# Fitting an antibody to a beta-hydroxyacyl-ACP dehydratase

How can one binder cover greasy side chains without stranding the charges and backbone groups between them? That is the problem posed by this site on beta-hydroxyacyl-ACP dehydratase from Neolewinella, where helices, strands and loops meet.

Target: MHFINTLFTVKSQTLSAAGGNFLLAINAAHPIYRGHFPDNPITPGVCSLEIITQLAAAHYSGLEKPVEVESIKYLGFVNPLQTPEVTVEISISNLGGEDWRLRGTLSADQKPAVKMVAKYRVTSPTVNLKYHD

Starting antibody Fv: VH: DVQLQESGPSLVKPSQTLSLTCSVTGDYWAWAQDSWIRKFPGNRLEYMGYVLVHIVGMYNPSLKSRISITRDTSKNQYYLDLNSVTTEDTATYYCANAVHWYWGQGTLVTVSA VL: DIVLTQSPATLSVTPGNSVSLSCRASQSAASAGHWYQQKSHESPRLLIKFIHNTWSGIPSRFSGSGSGTDFTLSINSVETEDFGMYFCQQANWKRATFGGGTKLEIK

Predicted starting complex, target first:
């Protein structure tokens, strides 16, 4: 996962069929922070959306691309110098048939910074266990 | 450090599809928010929509049935297609990148019978 | 979508005086309010991001204040280079929207 390995690094994770929890370290030296004041870098909110969707795509077969993003809320700043680690929680639920909903939250210092809700069309999402060995 | 440049026709007939290209140079990441924005006569800005790598197009509801934004990372380009244009679509069209907060120079498109 | 209402539509000012431009949102933009300047024949230029944060290279006479429902761009001691259009933007909802603009012109 290129974005995960360049801006975010997964430190730990817990997965189930219904969702996952992830601890991520932020690369504060990433070029995306170029142009910020040295002591006040701000992670762009779209990067938080992308990491949520990339974690879903990496760990649940069939969740590569949402068919619709139903809700996005930008609730706070993510400054990697103040919060060098963030958490992501995702949950997935069936809406009927092949329609599935993902809810994702990225939190800094235990406060939600970005929340999203997305819809997917998937026959049956399954947990990828390829990170064992 | 990022440069964006719009290209495409300056004149389009009503009912046709307006197709524009944004060419990107410099430090450009696939995670960029590839956006299109237009400015109407009278200085009103409208955010048309954007696309990300793993998120389908996020479009202004007023345009959702007519708009498509797509990207080709191998060419460092992204595209606007606006179907069924009318004279009300006459505007200066900008590509923009919210991750870097840069805008292209803009291209005037006139829709005229 | 969140509707942004900018006021005033036009603001005439003598250089050296200070002004404030208002942006009111129909729903809270939380922290995702931004300000742009557009001079004649130029592309828009980011001034303030996230309500309070002046972008790199922007003169210190520009500042932002307020909240996600009502945020303000202040220009302390307007200079002749500052005349032009100013737009607020919100990006808290799933798509961004712009205010109608404020024209800053010489009195």
């Amino acid at each position: 996962m290129h974005f995960i390995n360049t801006l975010f690094t997964v430190k730990s994770q817990t997965l189930s069929a219904a969702g996952g929890n992830f601890l991520l370290a932020i690369n504060a030296a990433h070029p995306i922070y170029r142009g910020h004041f040295p002591d006040n870098p701000i992670t762009p909110g779209v990067c938080s959306l992308e990491i949520i969707t990339q974690l879903a795509a990496a760990h649940y077969s069939g969740l590569e691309k949402p068919v619709e993003v139903e809700s996005i809320k930008y609730l706070g700043f993510v400054n990697p110098l103040q919060t060098p680690e963030v958490t992501v929680e995702i949950s997935i639920s069936n809406l009927g048939g092949e329609d599935w909903r993902l809810r994702g939250t990225l939190s800094a210092d235990q406060k939600p910074a970005v929340k999203m809700v997305a819809k997917y069309r998937v026959t049956s999402p399954t947990v990828n266990l390829k990170y064992h060995d | 450090d990022v440069q964006l440049q719009e290209s495409g026709p300056s004149l389009v007939k009503p009912s046709q599809t307006l197709s524009l290209t944004c060419s990107v140079t410099g430090d450009y990441w696939a995670w960029a928010q590839d956006s299109w924005i237009r400015k109407f006569p009278g200085n009103r800005l409208e955010y048309m929509g954007y696309v990300l790598v793993h998120i389908v197009g996020m479009y202004n509801p007023s345009l959702k049935s007519r708009i498509s934004i797509t990207r080709d990372t191998s060419k460092n380009q992204y595209y606007l297609d606006l179907n069924s244009v009318t004279t009300e679509d006459t505007a200066t069209y900008y590509c923009a990148n919210a991750v870097h907060w840069y805008w292209g120079q803009g291209t005037l498109v006139t829709v005229s019978a | 979508d969140i509707v942004l209402t900018q006021s005033p539509a036009t603001l005439s000012v003598t250089p050296g005086n200070s002004v404030s431009l208002s942006c009111r949102a129909s729903q809270s933009a939380a922290s995702a309010g931004h300000w742009y300047q557009q001079k004649s024949h130029e592309s828009p230029r980011l001034l303030i991001k996230f309500i309070h944060n002046t972008w790199s290279g922007i003169p210190s006479r520009f500042s932002g204040s307020g909240s996600g429902t009502d945020f303000t761009l202040s220009i302390n001691s307007v200079e002749t280079e500052d005349f032009g259009m100013y737009f607020c933007q919100q990006a808290n909802w799933k798509r961004a929207t712009f205010g109608g603009g404020t024209k800053l012109e010489i009195k």

The structures here are computed, so read every effect on binding as a prediction, not a measurement. Numbering is sequential along each chain, and antibody residues are marked heavy or light. Each design is compared with the template, the best design so far.

## Heavy Trp31 to Lys, light Ser31 to Asp

The starting antibody has no reliable placement, so neither residue has known contacts. What does adding two charges do?

The design ranks lower and is dropped. It too lacks a reliable placement, so contacts cannot explain why.

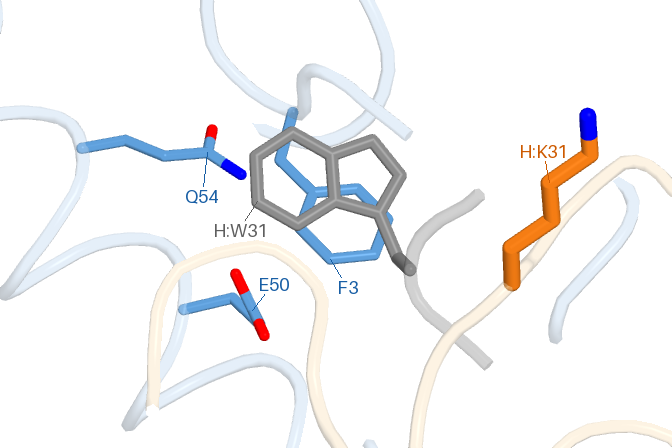
Heavy Trp31 (gray) to Lys (orange), with target Phe3, Glu50 and Gln54 in blue. In every panel, a dashed line is a polar contact in that particular model; the text goes by what most predictions agree on, which may be fewer bonds.

## Heavy Val99 to Asp

This CDR-H3 valine likewise has no defined partners. How does an acid fare here?

The swap is computed to be favorable and enters the template. The antibody now settles with heavy Asp99 against target Pro44, suggesting that a short polar side chain suits this loop.

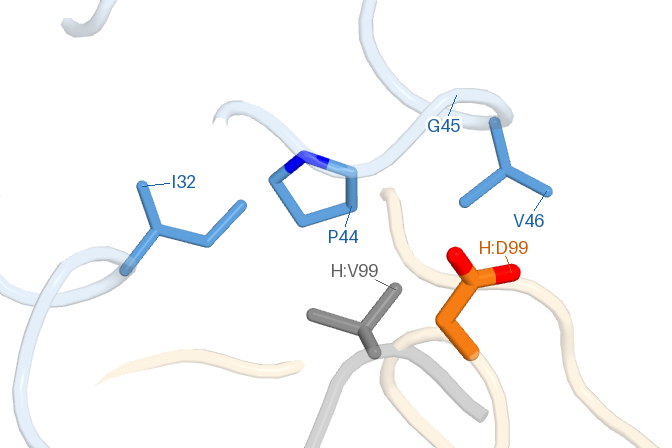
Heavy Val99 to Asp, with target Pro44, Gly45 and Val46.

## Heavy His54 to Tyr, light Asn92 to Phe, light Trp93 to Ser

The histidine hydrogen-bonds to target Glu50 and rests on Gln54. The asparagine grazes target Ile72 through Tyr74, the tryptophan only Ile72. What comes of redistributing the rings?

A predicted gain makes this the template. Heavy Tyr54 keeps target Gln54 and hydrogen-bonds to His2. Light Phe92 lies against target Lys73 and Leu75 and pairs backbones with Tyr74, while light Ser93 stays peripheral. Securing that strand may help, though no swap is isolated.

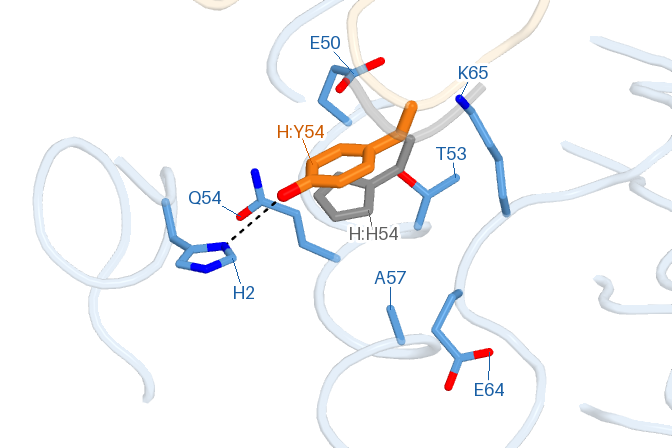
Heavy His54 to Tyr, with target His2, Glu50 and Gln54.

## Heavy Asp99 to Ala, light Phe50 to Leu, light Phe92 to Leu

The aspartate meets target Pro44 and hydrogen-bonds to the Gly45 backbone. Light Phe50 covers target Ile42 and Phe77, and light Phe92 spans target Lys73 through Leu75. Will smaller aliphatic groups serve?

The design ranks far lower and is discarded. No dependable placement survives, plausibly because three contact points are trimmed together.

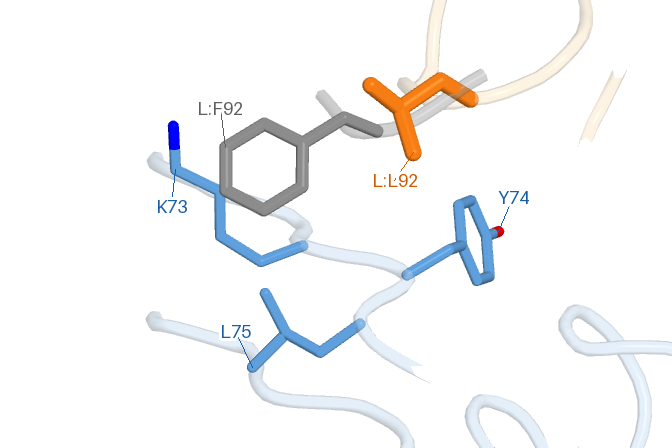
Light Phe92 to Leu, with target Lys73, Tyr74 and Leu75.

## Light Ser31 to Gly, light Phe92 to Arg

The serine hydrogen-bonds to the backbone of target Leu75, and the phenylalanine leans on Lys73 and Leu75. How does this stretch receive glycine and arginine?

The calculation strongly disfavors them, and the template stands. Glycine loses the hydrogen bond, while arginine brings positive charge close to target Lys73, probably repelling it.

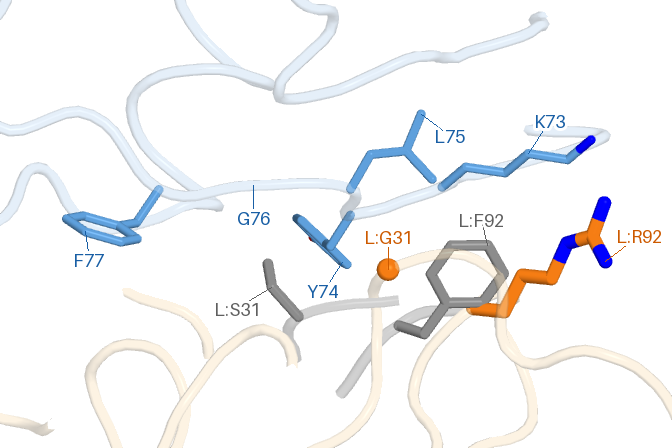
Light Phe92 to Arg and Ser31 to Gly, with target Lys73 through Phe77.

## Heavy Tyr54 to Gly, light Phe92 to Asn

The tyrosine engages target His2 and Gln54, the phenylalanine target Lys73 through Leu75. What happens without these rings?

The design comes out behind in the prediction and is set aside. Glycine holds no lasting contact, and asparagine only skims the strand, without backbone pairing. Lost packing is the likely cost.

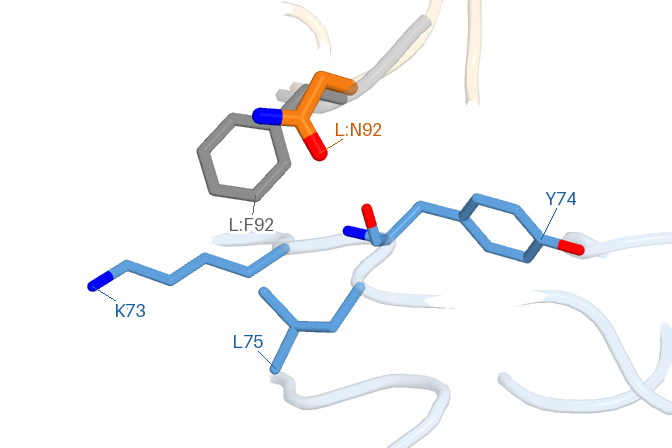
Light Phe92 to Asn, with target Lys73, Tyr74 and Leu75.

## Heavy Tyr28 to Ser, light Ala32 to Gln

The tyrosine has no consistent partner, and the alanine just reaches target Tyr74. What if one shrinks and the other grows?

The pair ranks higher and is carried forward. Light Gln32 presses against target Tyr74, while heavy Ser28 brushes target Met1. Glutamine's reach may contribute, even though light Ser31 loses its hydrogen bond.

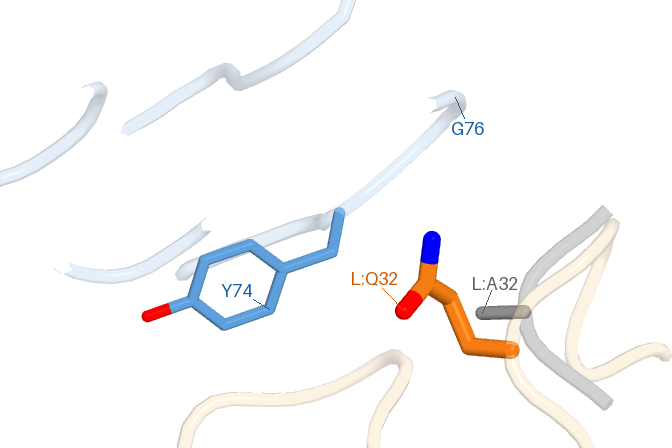
Light Ala32 to Gln, with target Tyr74 and Gly76.

## Heavy Ala30 to Val, heavy Leu52 to Phe, light Thr54 to Gly

The leucine sits against target Leu49 and Glu50. The alanine grazes target Met1, the threonine Phe37. How does shifting bulk to the heavy chain fare?

It brings a predicted loss, leaving the template unchanged. Heavy Phe52 reaches target Phe3, Val46 and Cys47, but heavy Val53 loses its backbone hydrogen bond to target Glu50. The ring may displace its own loop.

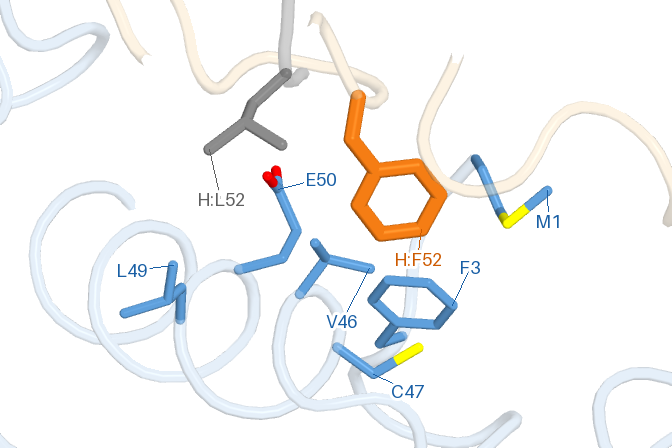
Heavy Leu52 to Phe, with target Phe3, Val46, Cys47 and Glu50.

## Heavy Asp27 to Trp, heavy Trp31 to Phe, heavy Tyr54 to Arg

The aspartate forms a salt bridge with target Arg34, the tryptophan skims Met1, and the tyrosine now covers Thr53, Gln54, Ala57 and Glu64. Where does replacing all three lead?

The prediction is about level, so the template stays. The salt bridge goes, but heavy Phe31 meets target His30 and Ile32, and heavy Arg54 retains the helix contacts. Gains and losses may cancel.

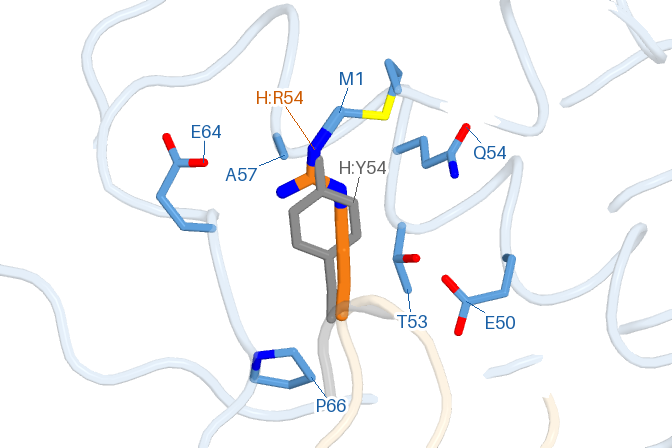
Heavy Tyr54 to Arg, with target Glu50, Thr53, Gln54 and Ala57.

## Light Gln32 to Ile, light Asn53 to Met, light Lys94 to Met

The glutamine contacts target Tyr74 and the asparagine Phe37. The lysine lies along target Ile72 and hydrogen-bonds to the Val69 backbone. Do nonpolar replacements suit these spots?

They are computed to be strongly unfavorable and are dropped. All three still pack against the target, but methionine cannot donate lysine's hydrogen bond, and light Phe92 loses contact with target Lys73. Greasy contact apparently does not compensate.

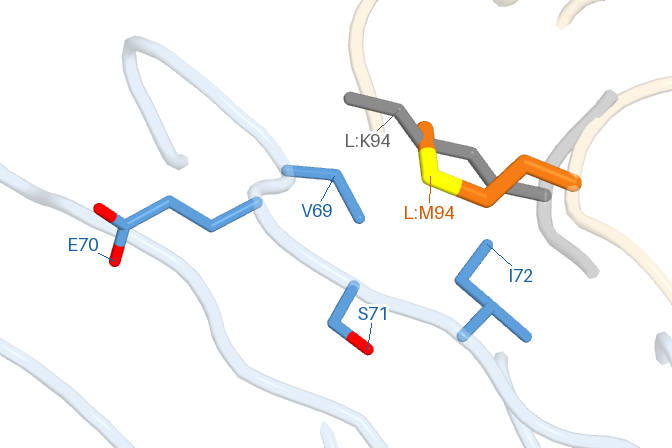
Light Lys94 to Met, with target Val69, Ser71 and Ile72.

## Heavy Ala32 to Ile

This alanine lightly touches target Phe3, Val46, Cys47 and Glu50. Will a branched side chain fit or crowd?

The design comes out ahead in the prediction and becomes the template. The isoleucine nestles against target Ile32 and Cys47, probably filling spare hydrophobic space.

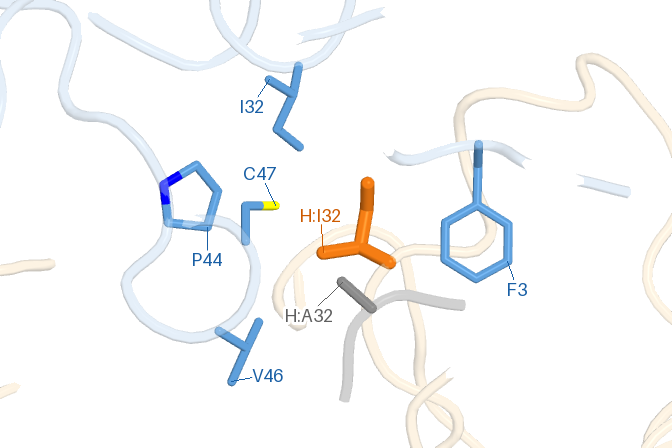
Heavy Ala32 to Ile, with target Phe3, Ile32, Val46 and Cys47.

## Heavy Leu52 to Gly, light Lys49 to Arg, light Ala91 to Asn

The leucine now rests on target Val46 and Glu50. The framework lysine has no regular partner, and the alanine grazes target Tyr74. What is the net effect?

The calculation favors the combination, and all three are kept. Light Arg49 hydrogen-bonds to target His36 and contacts Ile42, while light Asn91 remains marginal. Glycine gives up packing, but heavy Tyr50 gains a hydrogen bond to target Glu50, perhaps using the freed room. Either new bond could contribute.

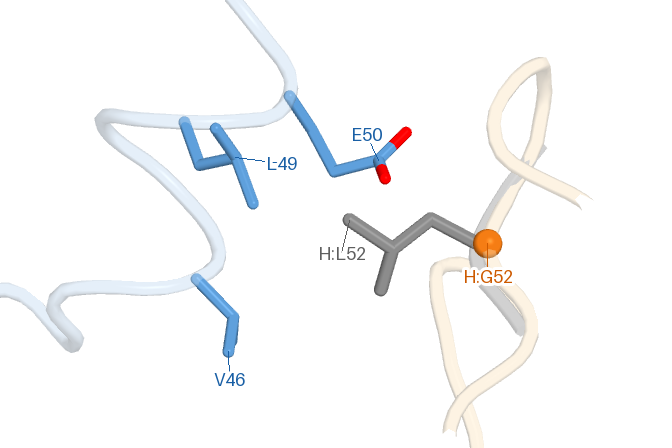
Heavy Leu52 to Gly, with target Val46, Leu49 and Glu50.

## Light Gln32 to Thr, light Phe50 to Ala, light Phe92 to Glu

The glutamine now hydrogen-bonds to the backbone of target Tyr74 and Gly76. Light Phe50 covers target Ile42 and Phe77, and light Phe92 target Lys73 through Leu75. How do two shorter side chains and an acid compare?

The predicted loss is large, and the template holds. Light Glu92 forms a salt bridge with target Lys73, but the antibody shifts and the bonds to that stretch of backbone vanish. One charge pair seems a poor trade for those bonds and two rings.

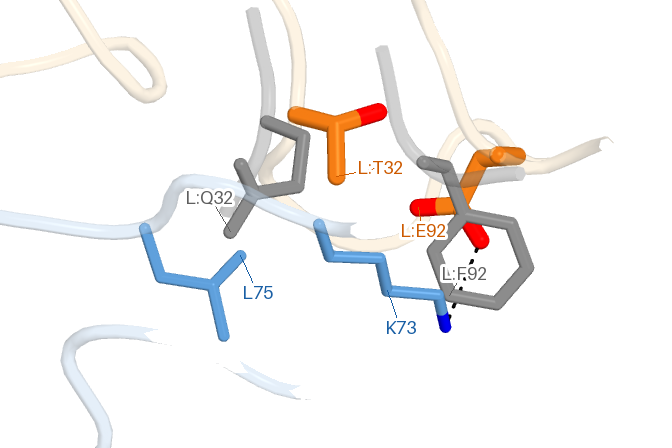
Light Phe92 to Glu and Gln32 to Thr, with target Lys73 and Leu75 and the old binder overlaid on the new pose.

## Heavy Val53 to Ile, heavy Asp99 to Tyr, light Ala30 to Glu

The valine's backbone bonds to target Glu50, the aspartate bonds to the backbone of target Gly45 and Val46, and the alanine brushes Tyr74. What does enlarging all three do?

The design ranks lower and is not kept. Heavy Ile53 adds packing, and light Glu30 makes little contact. Heavy Tyr99 reaches target Val46 and Tyr74 but forfeits both hydrogen bonds, a likely cost.

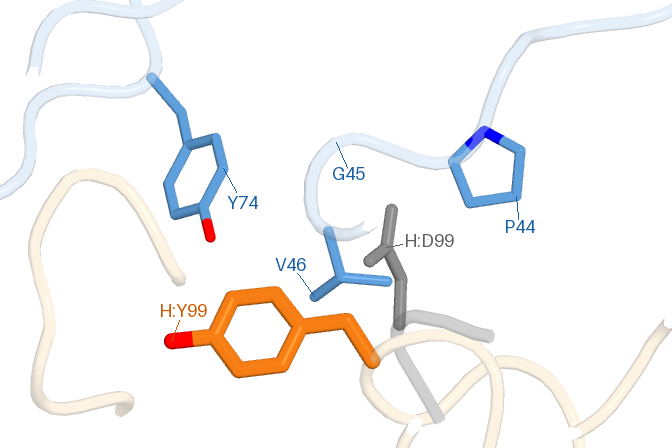
Heavy Asp99 to Tyr, with target Pro44, Gly45, Val46 and Tyr74.

## Heavy Trp101 to Leu

The tryptophan spans target His36, Ile42 and Pro44. Can another hydrophobic residue take its place?

Leucine comes out far behind in the prediction, so tryptophan stays. Only a glancing contact with target His36 remains, suggesting that bridging this patch takes the broad indole ring.

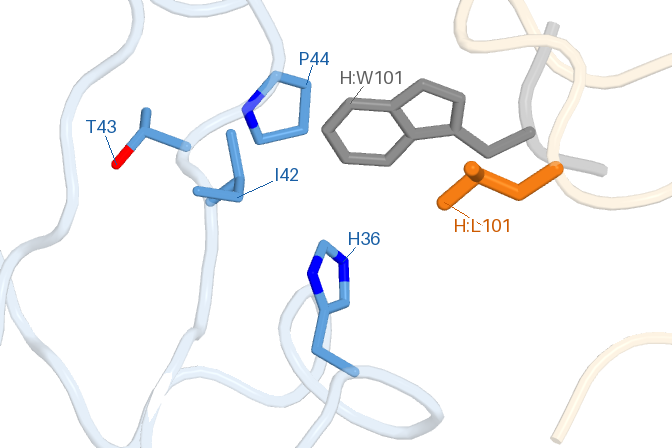
Heavy Trp101 to Leu, with target His36, Ile42 and Pro44.

## What this target wants

The best design is the template completed by heavy Leu52 to Gly, light Lys49 to Arg and light Ala91 to Asn. It ranks far above the start, with a confidently predicted interface.

Its sequence: VH: DVQLQESGPSLVKPSQTLSLTCSVTGDSWAWIQDSWIRKFPGNRLEYMGYVGVYIVGMYNPSLKSRISITRDTSKNQYYLDLNSVTTEDTATYYCANADHWYWGQGTLVTVSA VL: DIVLTQSPATLSVTPGNSVSLSCRASQSAASQGHWYQQKSHESPRLLIRFIHNTWSGIPSRFSGSGSGTDFTLSINSVETEDFGMYFCQQNFSKRATFGGGTKLEIK

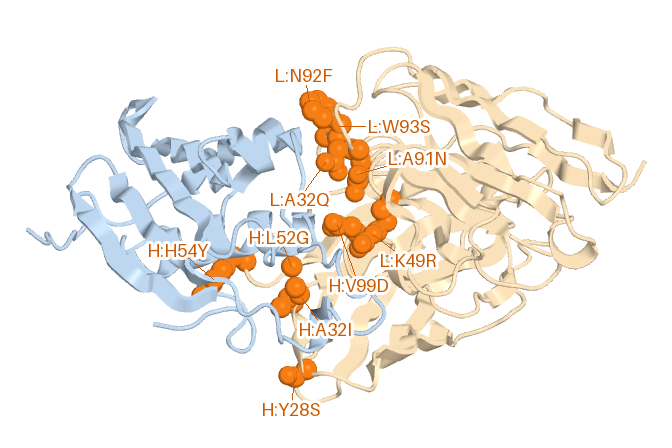
The final complex, with the target pale blue, the binder pale orange and side chains that differ from the start as orange spheres.

The predictions favor aromatic rings on the target's nonpolar patches: heavy Trp101 over target His36, Ile42 and Pro44, light Phe50 on target Ile42 and Phe77, and light Phe92 along target Lys73 through Leu75. They also favor a branched hydrophobe at heavy 32 and a large side chain at heavy 54 against the helix.

Polar groups appear most useful where they meet target backbone, as heavy Asp99 does at Gly45 and Val46, light Gln32 at Tyr74 and Gly76, and light Lys94 at Val69. Light Arg49 adds a bond to target His36. Only heavy 32, 99 and 101 are tested alone, so the other preferences are less certain.

The calculations argue against shrinking the central rings, placing either charge at light 92, putting a ring at heavy 52, or trading hydrogen bonds to the target backbone for extra nonpolar contact.